Scientist: The target is a DUF4136 domain-containing protein from Cyclobacteriaceae: MKNLAPILLLTILFCACTNFNRAVNTKKFTVPDEPIDNFMVLFVEYGDEITRLDEEHYIKAIKGKFNNLEHQRFRDHMAELSWNIFSPTLSFDYRRVFEVHQDYSFEEFQKGLDQPNLEYVLLINMKNNDAMGEVLRRNFQVFLFDKNQPNPIWTGFGYHNPGNLNQRGTARRLLNRIKKDLIRDGLIMG

The starting minibinder is: SEEKRKELLEFLAIAIEDLAELIENYEESIVDPGSPNYVSEEEFKEEAKQIINYIIKIIKALEKL

Co-folded model of the target and the binder:
Amino acid sequence: MKNLAPILLLTILFCACTNFNRAVNTKKFTVPDEPIDNFMVLFVEYGDEITRLDEEHYIKAIKGKFNNLEHQRFRDHMAELSWNIFSPTLSFDYRRVFEVHQDYSFEEFQKGLDQPNLEYVLLINMKNNDAMGEVLRRNFQVFLFDKNQPNPIWTGFGYHNPGNLNQRGTARRLLNRIKKDLIRDGLIMG
Amino acid sequence: SEEKRKELLEFLAIAIEDLAELIENYEESIVDPGSPNYVSEEEFKEEAKQIINYIIKIIKALEKL
Repeated sequence: MKNLAPILLLTILFCACTNFNRAVNTKKFTVPDEPIDNFMVLFVEYGDEITRLDEEHYIKAIKGKFNNLEHQRFRDHMAELSWNIFSPTLSFDYRRVFEVHQDYSFEEFQKGLDQPNLEYVLLINMKNNDAMGEVLRRNFQVFLFDKNQPNPIWTGFGYHNPGNLNQRGTARRLLNRIKKDLIRDGLIMG
Repeated sequence: SEEKRKELLEFLAIAIEDLAELIENYEESIVDPGSPNYVSEEEFKEEAKQIINYIIKIIKALEKL
């Protein structure tokens, strides 16, 4: 007879989906009545919580961190994947506006966001990893901001993502989880 | 502890979901190389191995509780 391990694995997955619908916690604030149709994806590793998109928090957590050389390959994978993954929501490629390893004041950052049809920012913050013995995970914090408002309209947390950040698959899994939560919460079209 | 067991089961559920999604994406990629979530055969082999190894680590951690 064939190995039953794949069947058992699929059965466990089904049970996990029905019994553990809390892999990611999300919160809606001032959500638009209609799904949004655009955002620019940004990624930082700040190591602590980000809560707002104002000048103070930009300087502390985002300036020089969203376009630095560290994690450049991960950002490239995300930019390349986002166009297809989030379709029909338009994913603006931050690299068309912001240069790698270039310092931008808050005003210059805001001017960079002043693009036709760009209204939102999807900010992904990699917080510190944690561990339970040999079981490691990366913790991500995700925000959807109206580019002109300091408070987020939606947040997501706990996007556990093992694997090498330089691998395309690591970025793919992260973006698909965020997509699923955005669709579930009515922020974007499926 | 009970909290550790709960967290490990959550990690396990996530990892299993990752593997299932990878399989689905790869199957779709065989039929349609232009798929939004395209996964090459080499990517599939590497990612599946990494996810399965992670699942094994979680199971071993559960055994120690």

Colleague: Every structure and binding change here comes from computational prediction, not measurement.

Scientist: The first step edits the binder with E17L, I58E and A61R. E17 forms a salt bridge with target K180, while I58 rests against target V135 and A61 grazes it. Good idea or bad idea for binding?

Colleague: Bad idea; predicted binding drops sharply, and no reliable pose emerges. Losing a salt bridge and placing charges beside a hydrophobic valine could both contribute.

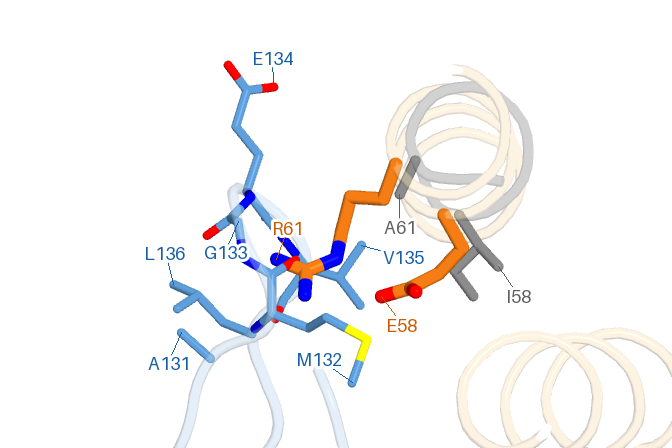
Binder edits A61R and I58E are overlaid on the earlier pose near target M132 and V135, with old side chains gray, new ones orange and target residues blue. These views use one predicted model apiece and draw its polar contacts as dashes; the discussion ignores those that don't recur across predictions.

Scientist: Binder Y54 touches target V135, H160 and P162, and hydrogen-bonds to H160 and the L136 backbone. Up, down or flat with Y54G?

Colleague: Down, in the prediction. Glycine keeps no steady contact, presumably because both ring and hydroxyl are gone.

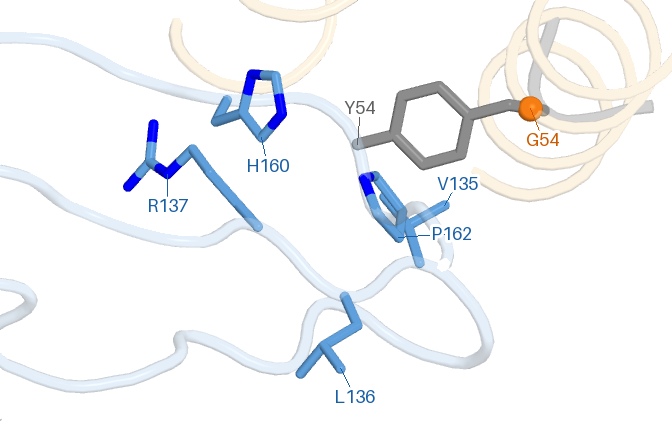
Y54G is shown with target V135, L136, H160 and P162.

Scientist: Is I14L with E17K and Y54F harmful or helpful? I14 touches target H160, E17 pairs with target K180, and Y54 makes those two hydrogen bonds.

Colleague: Harmful, apparently: modelled binding falls, and the pose is uncertain. The missing hydroxyl or the reversed charge may matter, but neither is isolated.

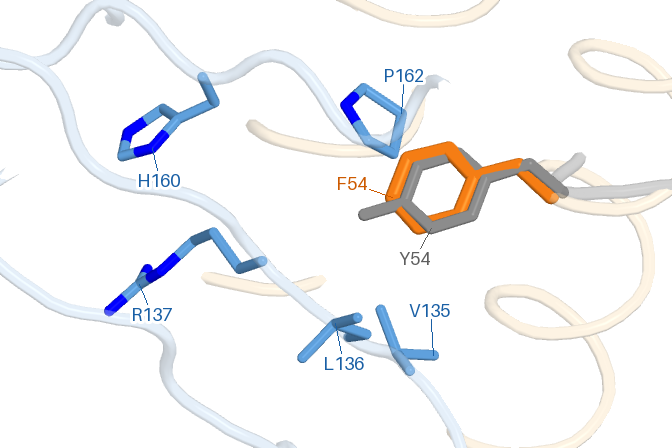
Y54F is shown with target V135, L136 and H160.

Scientist: K4, in the binder's first helix, only brushes target M132. With K4E, does the binder hold on any differently?

Colleague: Yes, it is predicted to hold far better, and this replaces the start as the running best. E4 settles against M132, and binder Q50 gains contact with target N164. An acid may suit this arginine-rich site, though these contacts hardly explain so large a gain.

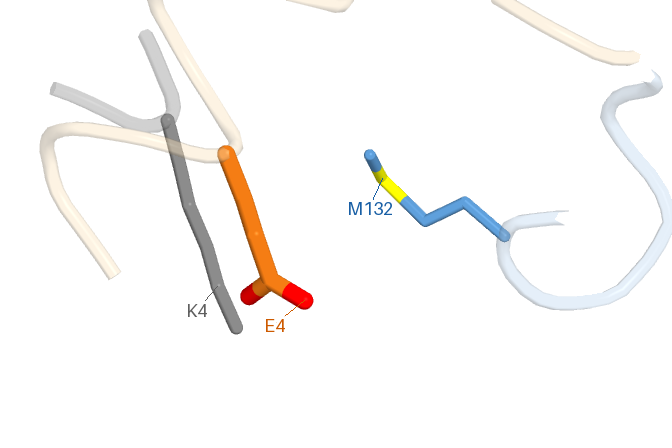
K4E is shown with target M132.

Scientist: Classify binding after E7W, F11R and N25W as increased, decreased or unchanged. E7 touches target M132 and pairs with R137, F11 lies against target V135, R137 and H160, and N25 has no steady partner.

Colleague: Increased, as computed, so all three join the running best. The pose shifts. W7 covers target A131, M132, V135 and R137, while W25 lies against target R172, R173 and N176. R11 hydrogen-bonds to target N161, despite the like charge of R137 nearby. The broad rings plausibly add packing, but this step cannot divide the credit.

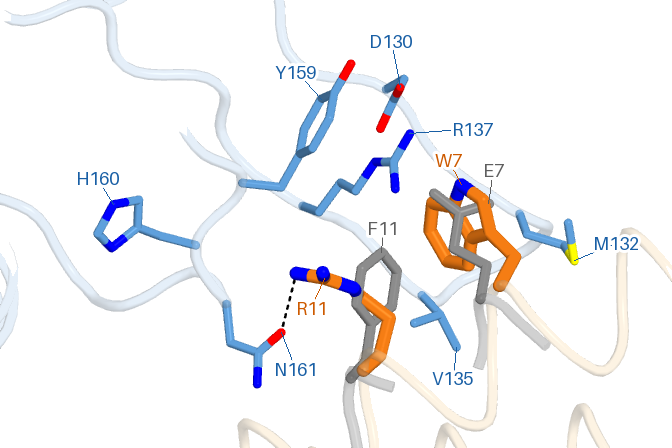
F11R and E7W are shown with target M132, V135, R137 and N161.

Scientist: Could you say whether W25N, removing the ring beside target R172, R173 and N176, is favourable?

Colleague: No, it is predicted to be strongly unfavourable. The binder sits differently, with N25 hydrogen-bonding to target Q167. Tryptophan's flat face against the arginines probably helps anchor the pose.

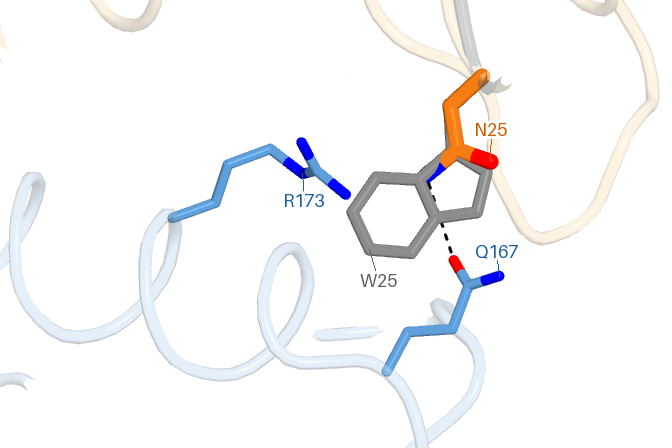
W25N is shown near target Q167 and R173, with the old binder overlaid on the new pose.

Scientist: E46, in the binder's second helix, grazes target Q167. Is E46D a good idea or a bad one?

Colleague: Neither, really. Predicted binding holds steady, and the running best stays. D46 also just grazes Q167, suggesting a peripheral position.

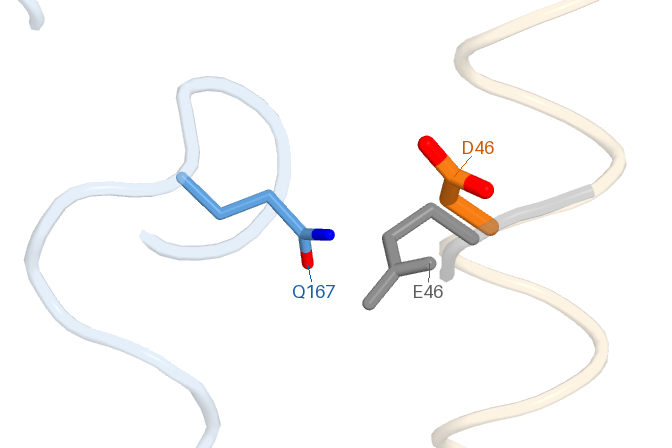
E46D is shown with target Q167.

Scientist: Up, down or flat for W7M, R11F and W25D? W7 covers the target's M132 patch, R11 bonds to target N161, and W25 lies against target R172 and R173.

Colleague: Far down, by prediction. In a shifted pose, M7 keeps only M132, F11 spreads over that patch, and D25 pairs with R172. A salt bridge and a new ring seemingly cannot replace both tryptophans.

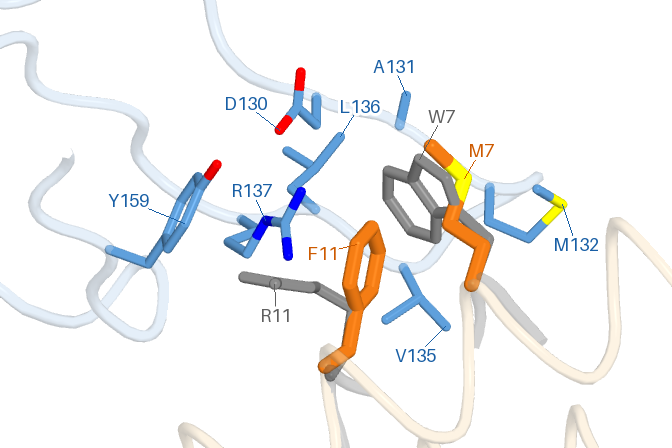
R11F and W7M are shown with target D130, M132, V135 and R137.

Scientist: Are E4D, E10F and L22I together harmful or helpful? E4 touches target M132, E10 skims target R22, A23 and R137, and L22 skims target R172.

Colleague: Very harmful to computed binding. D4 retains M132, F10 only brushes the target around F20, and I22 has no steady contact. Binder R11 loses its backbone hydrogen bond to target N161, but these small changes leave the large drop unexplained.

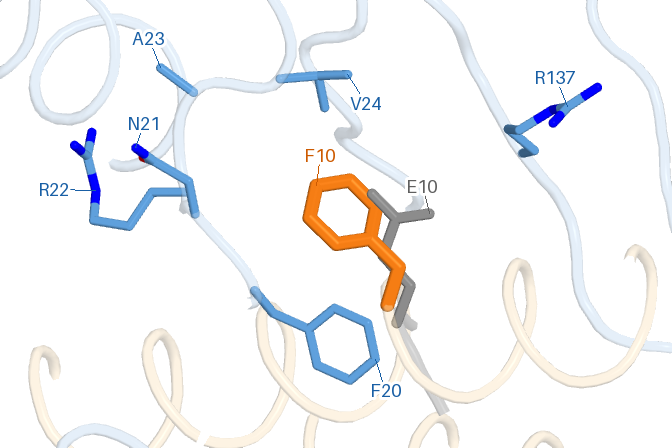
E10F is shown with target F20, N21, R22 and V24.

Scientist: Does the hold change with W7V, E10M and E47D? W7 spans the target's M132 patch, E10 skims target A23, and E47 bridges target R172 and R173.

Colleague: Yes, the modelled hold weakens. V7 reaches only M132, M10 meets A23, and D47 touches target G169 and keeps only the R173 salt bridge. Shorter reach at binder positions 7 and 47 is a likely cause.

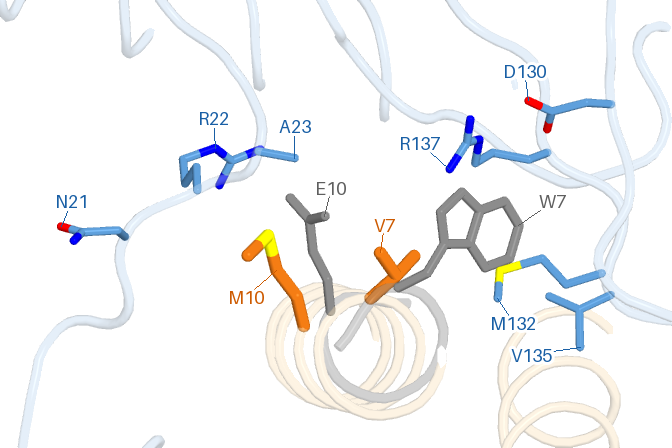
W7V and E10M are shown with target A23, M132, V135 and R137.

Scientist: How would you classify L8I, Y38E and Q50M? L8 touches target M132 and V135, loop residue Y38 has backbone hydrogen bonds with target R168 and R172, and Q50 hydrogen-bonds to target Q167.

Colleague: Expected binding is decreased. I8 keeps both partners, E38 keeps only R172, and M50 rests on target G163. The lost hydrogen bonds may be responsible, although binder E47 gains one to the target's G169 backbone.

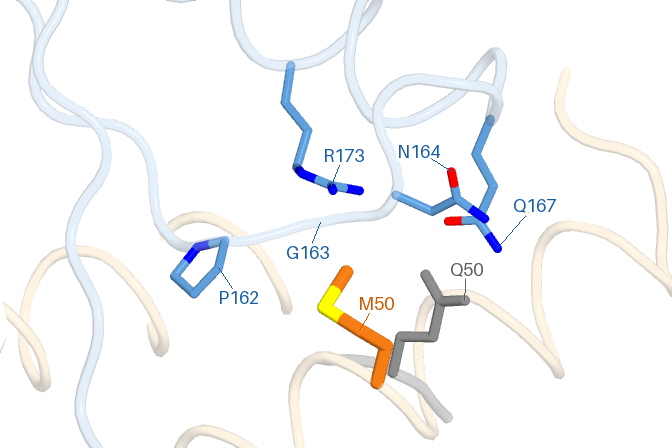
Q50M is shown with target G163, N164 and Q167.

Scientist: Is E46M favourable, where the glutamate just brushes target Q167?

Colleague: Neutral in the prediction, so it is not kept. M46 sits against Q167, while binder R11 and I14 lose their contacts with target N161. Either the changes offset each other or those contacts count for little.

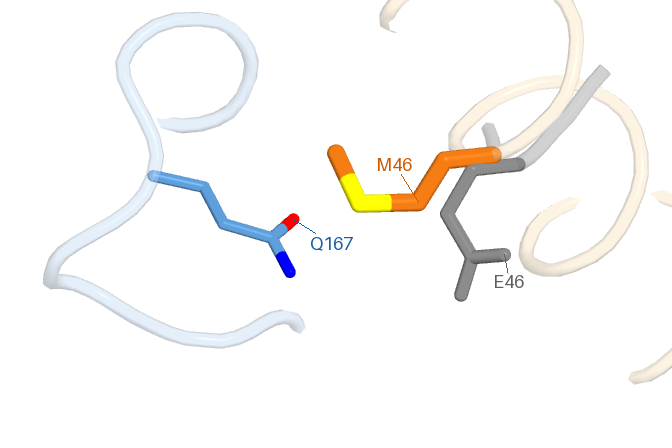
E46M is shown with target Q167.

Scientist: W7R replaces the ring on target A131, M132, V135 and R137. Good idea or bad?

Colleague: Bad idea; predicted affinity falls steeply. R7 touches only M132, and binder R11 leaves target N161 to pair with target D130. This largely hydrophobic patch, edged by an arginine, probably prefers a broad ring to another positive charge.

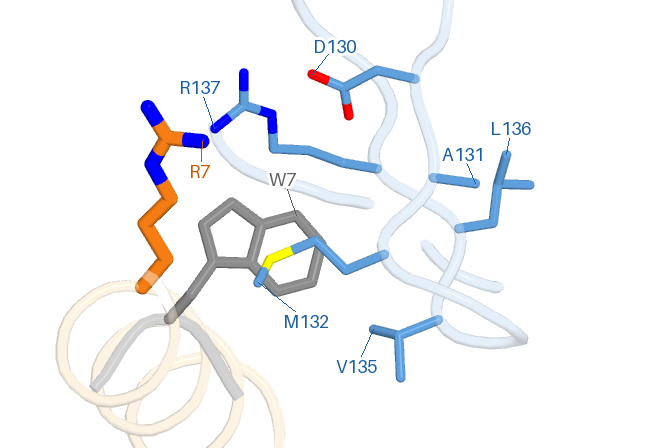
W7R is shown with target A131, M132, V135 and R137.

Scientist: Up, down or flat for R11W, P36N and E43D? R11 bonds to target N161, loop residue P36 touches target N84, and E43 bridges target R168 and R172.

Colleague: Down, as modelled. W11 occupies the target's M132 patch, and binder W7 loses most of its contacts there. N36 adds a hydrogen bond to the N84 backbone, but D43 loses both salt bridges. The rings may compete, and aspartate may be too short.

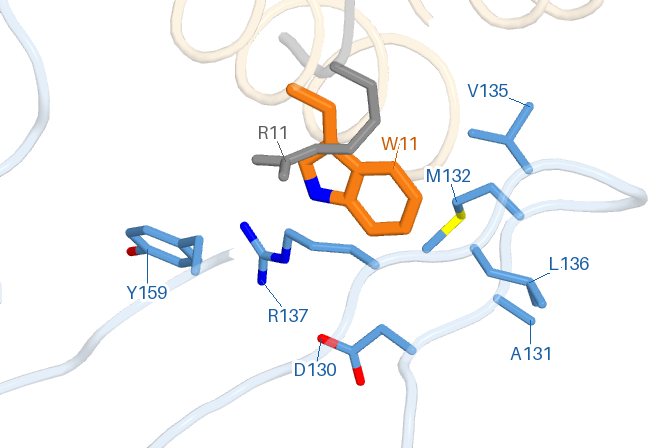
R11W is shown with target D130, M132, V135 and R137.

Scientist: Harmful or helpful: R11F, W25D and I58T? The old residues meet target N161, R172 and V135, respectively.

Colleague: Very harmful, the prediction says. The pose shifts, F11 takes over much of binder W7's patch, D25 pairs with R172, and T58 scarcely reaches V135. Lost packing at several positions probably adds up.

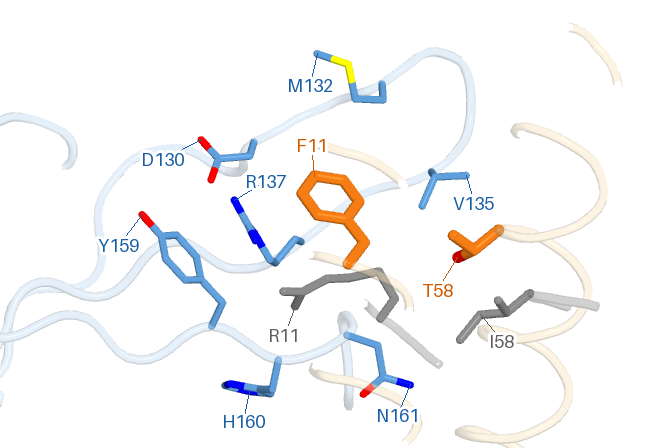
R11F and I58T are shown with target M132, V135 and R137.

Scientist: Binder Y54 now touches target V135, N161 and P162, hydrogen-bonding to N161 and the L136 backbone. Does Y54V hold on any differently?

Colleague: Yes, its predicted hold is far weaker. The binder adopts another pose, with V54 against target N84. Like glycine, valine presumably lacks the reach and hydroxyl this spot favours.

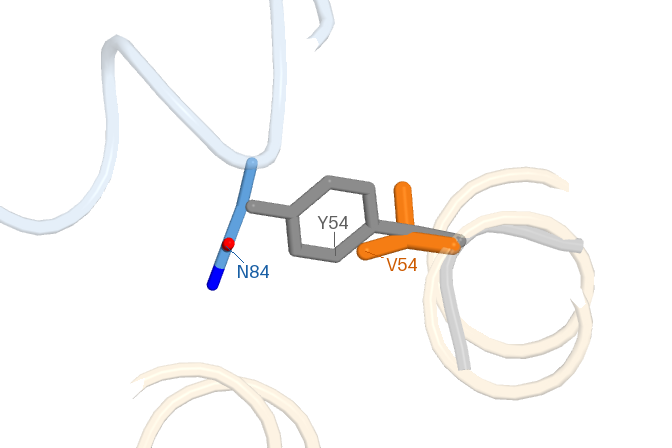
Y54V is shown near target N84, with the old binder overlaid on the new pose.

Scientist: Increased, decreased or unchanged with R11M, D18Q and A61M? R11 meets target R137 and N161, D18 touches target R173 and pairs with R177, and A61 grazes target V135.

Colleague: Computed binding is about unchanged, so the running best stands. M11 lies against target R137, Y159 and H160, Q18 hydrogen-bonds to target H160 and N161, and M61 reaches target M132, G133 and V135. These gains may balance the lost salt bridge and hydrogen bonds.

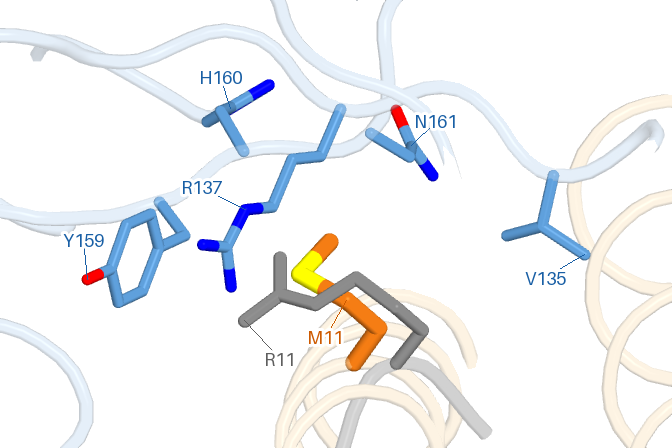
R11M is shown with target R137, Y159 and H160.

Scientist: Which design is best overall?

Colleague: The one carrying K4E, E7W, F11R and N25W, with a confidently modelled interface and far better predicted binding than the start: SEEERKWLLERLAIAIEDLAELIEWYEESIVDPGSPNYVSEEEFKEEAKQIINYIIKIIKALEKL

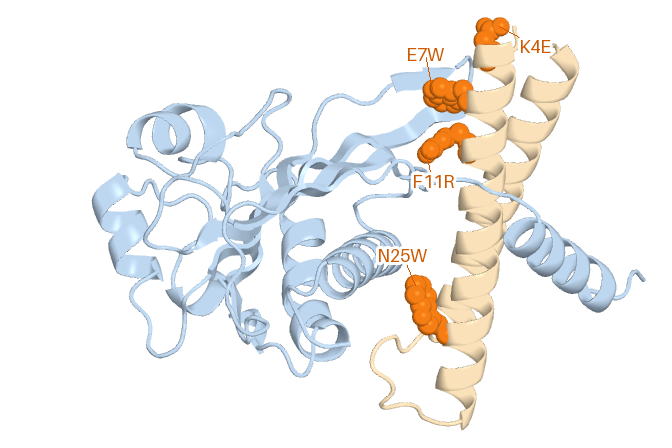
The final complex has the target pale blue and the binder pale orange, with K4E, E7W, F11R and N25W as orange spheres.

Scientist: What does this target want from a binder?

Colleague: The predictions favour three aromatic anchors, each supported by single edits: W7 on the target's M132 and V135 patch, W25 against target R172 and R173, and Y54 by target L136 and P162. They also strongly prefer glutamate to lysine at binder position 4. Glutamates at binder positions 43 and 47 reach the target's arginines, though the case against shortening them rests on combined edits.

Binder position 46 tolerates aspartate or methionine, and position 11 accepts methionine alongside other edits. The predictions argue against shrinking the anchors or putting arginine at position 7 and, less firmly, against a polar residue at 58 or a ring at 11 that competes with W7.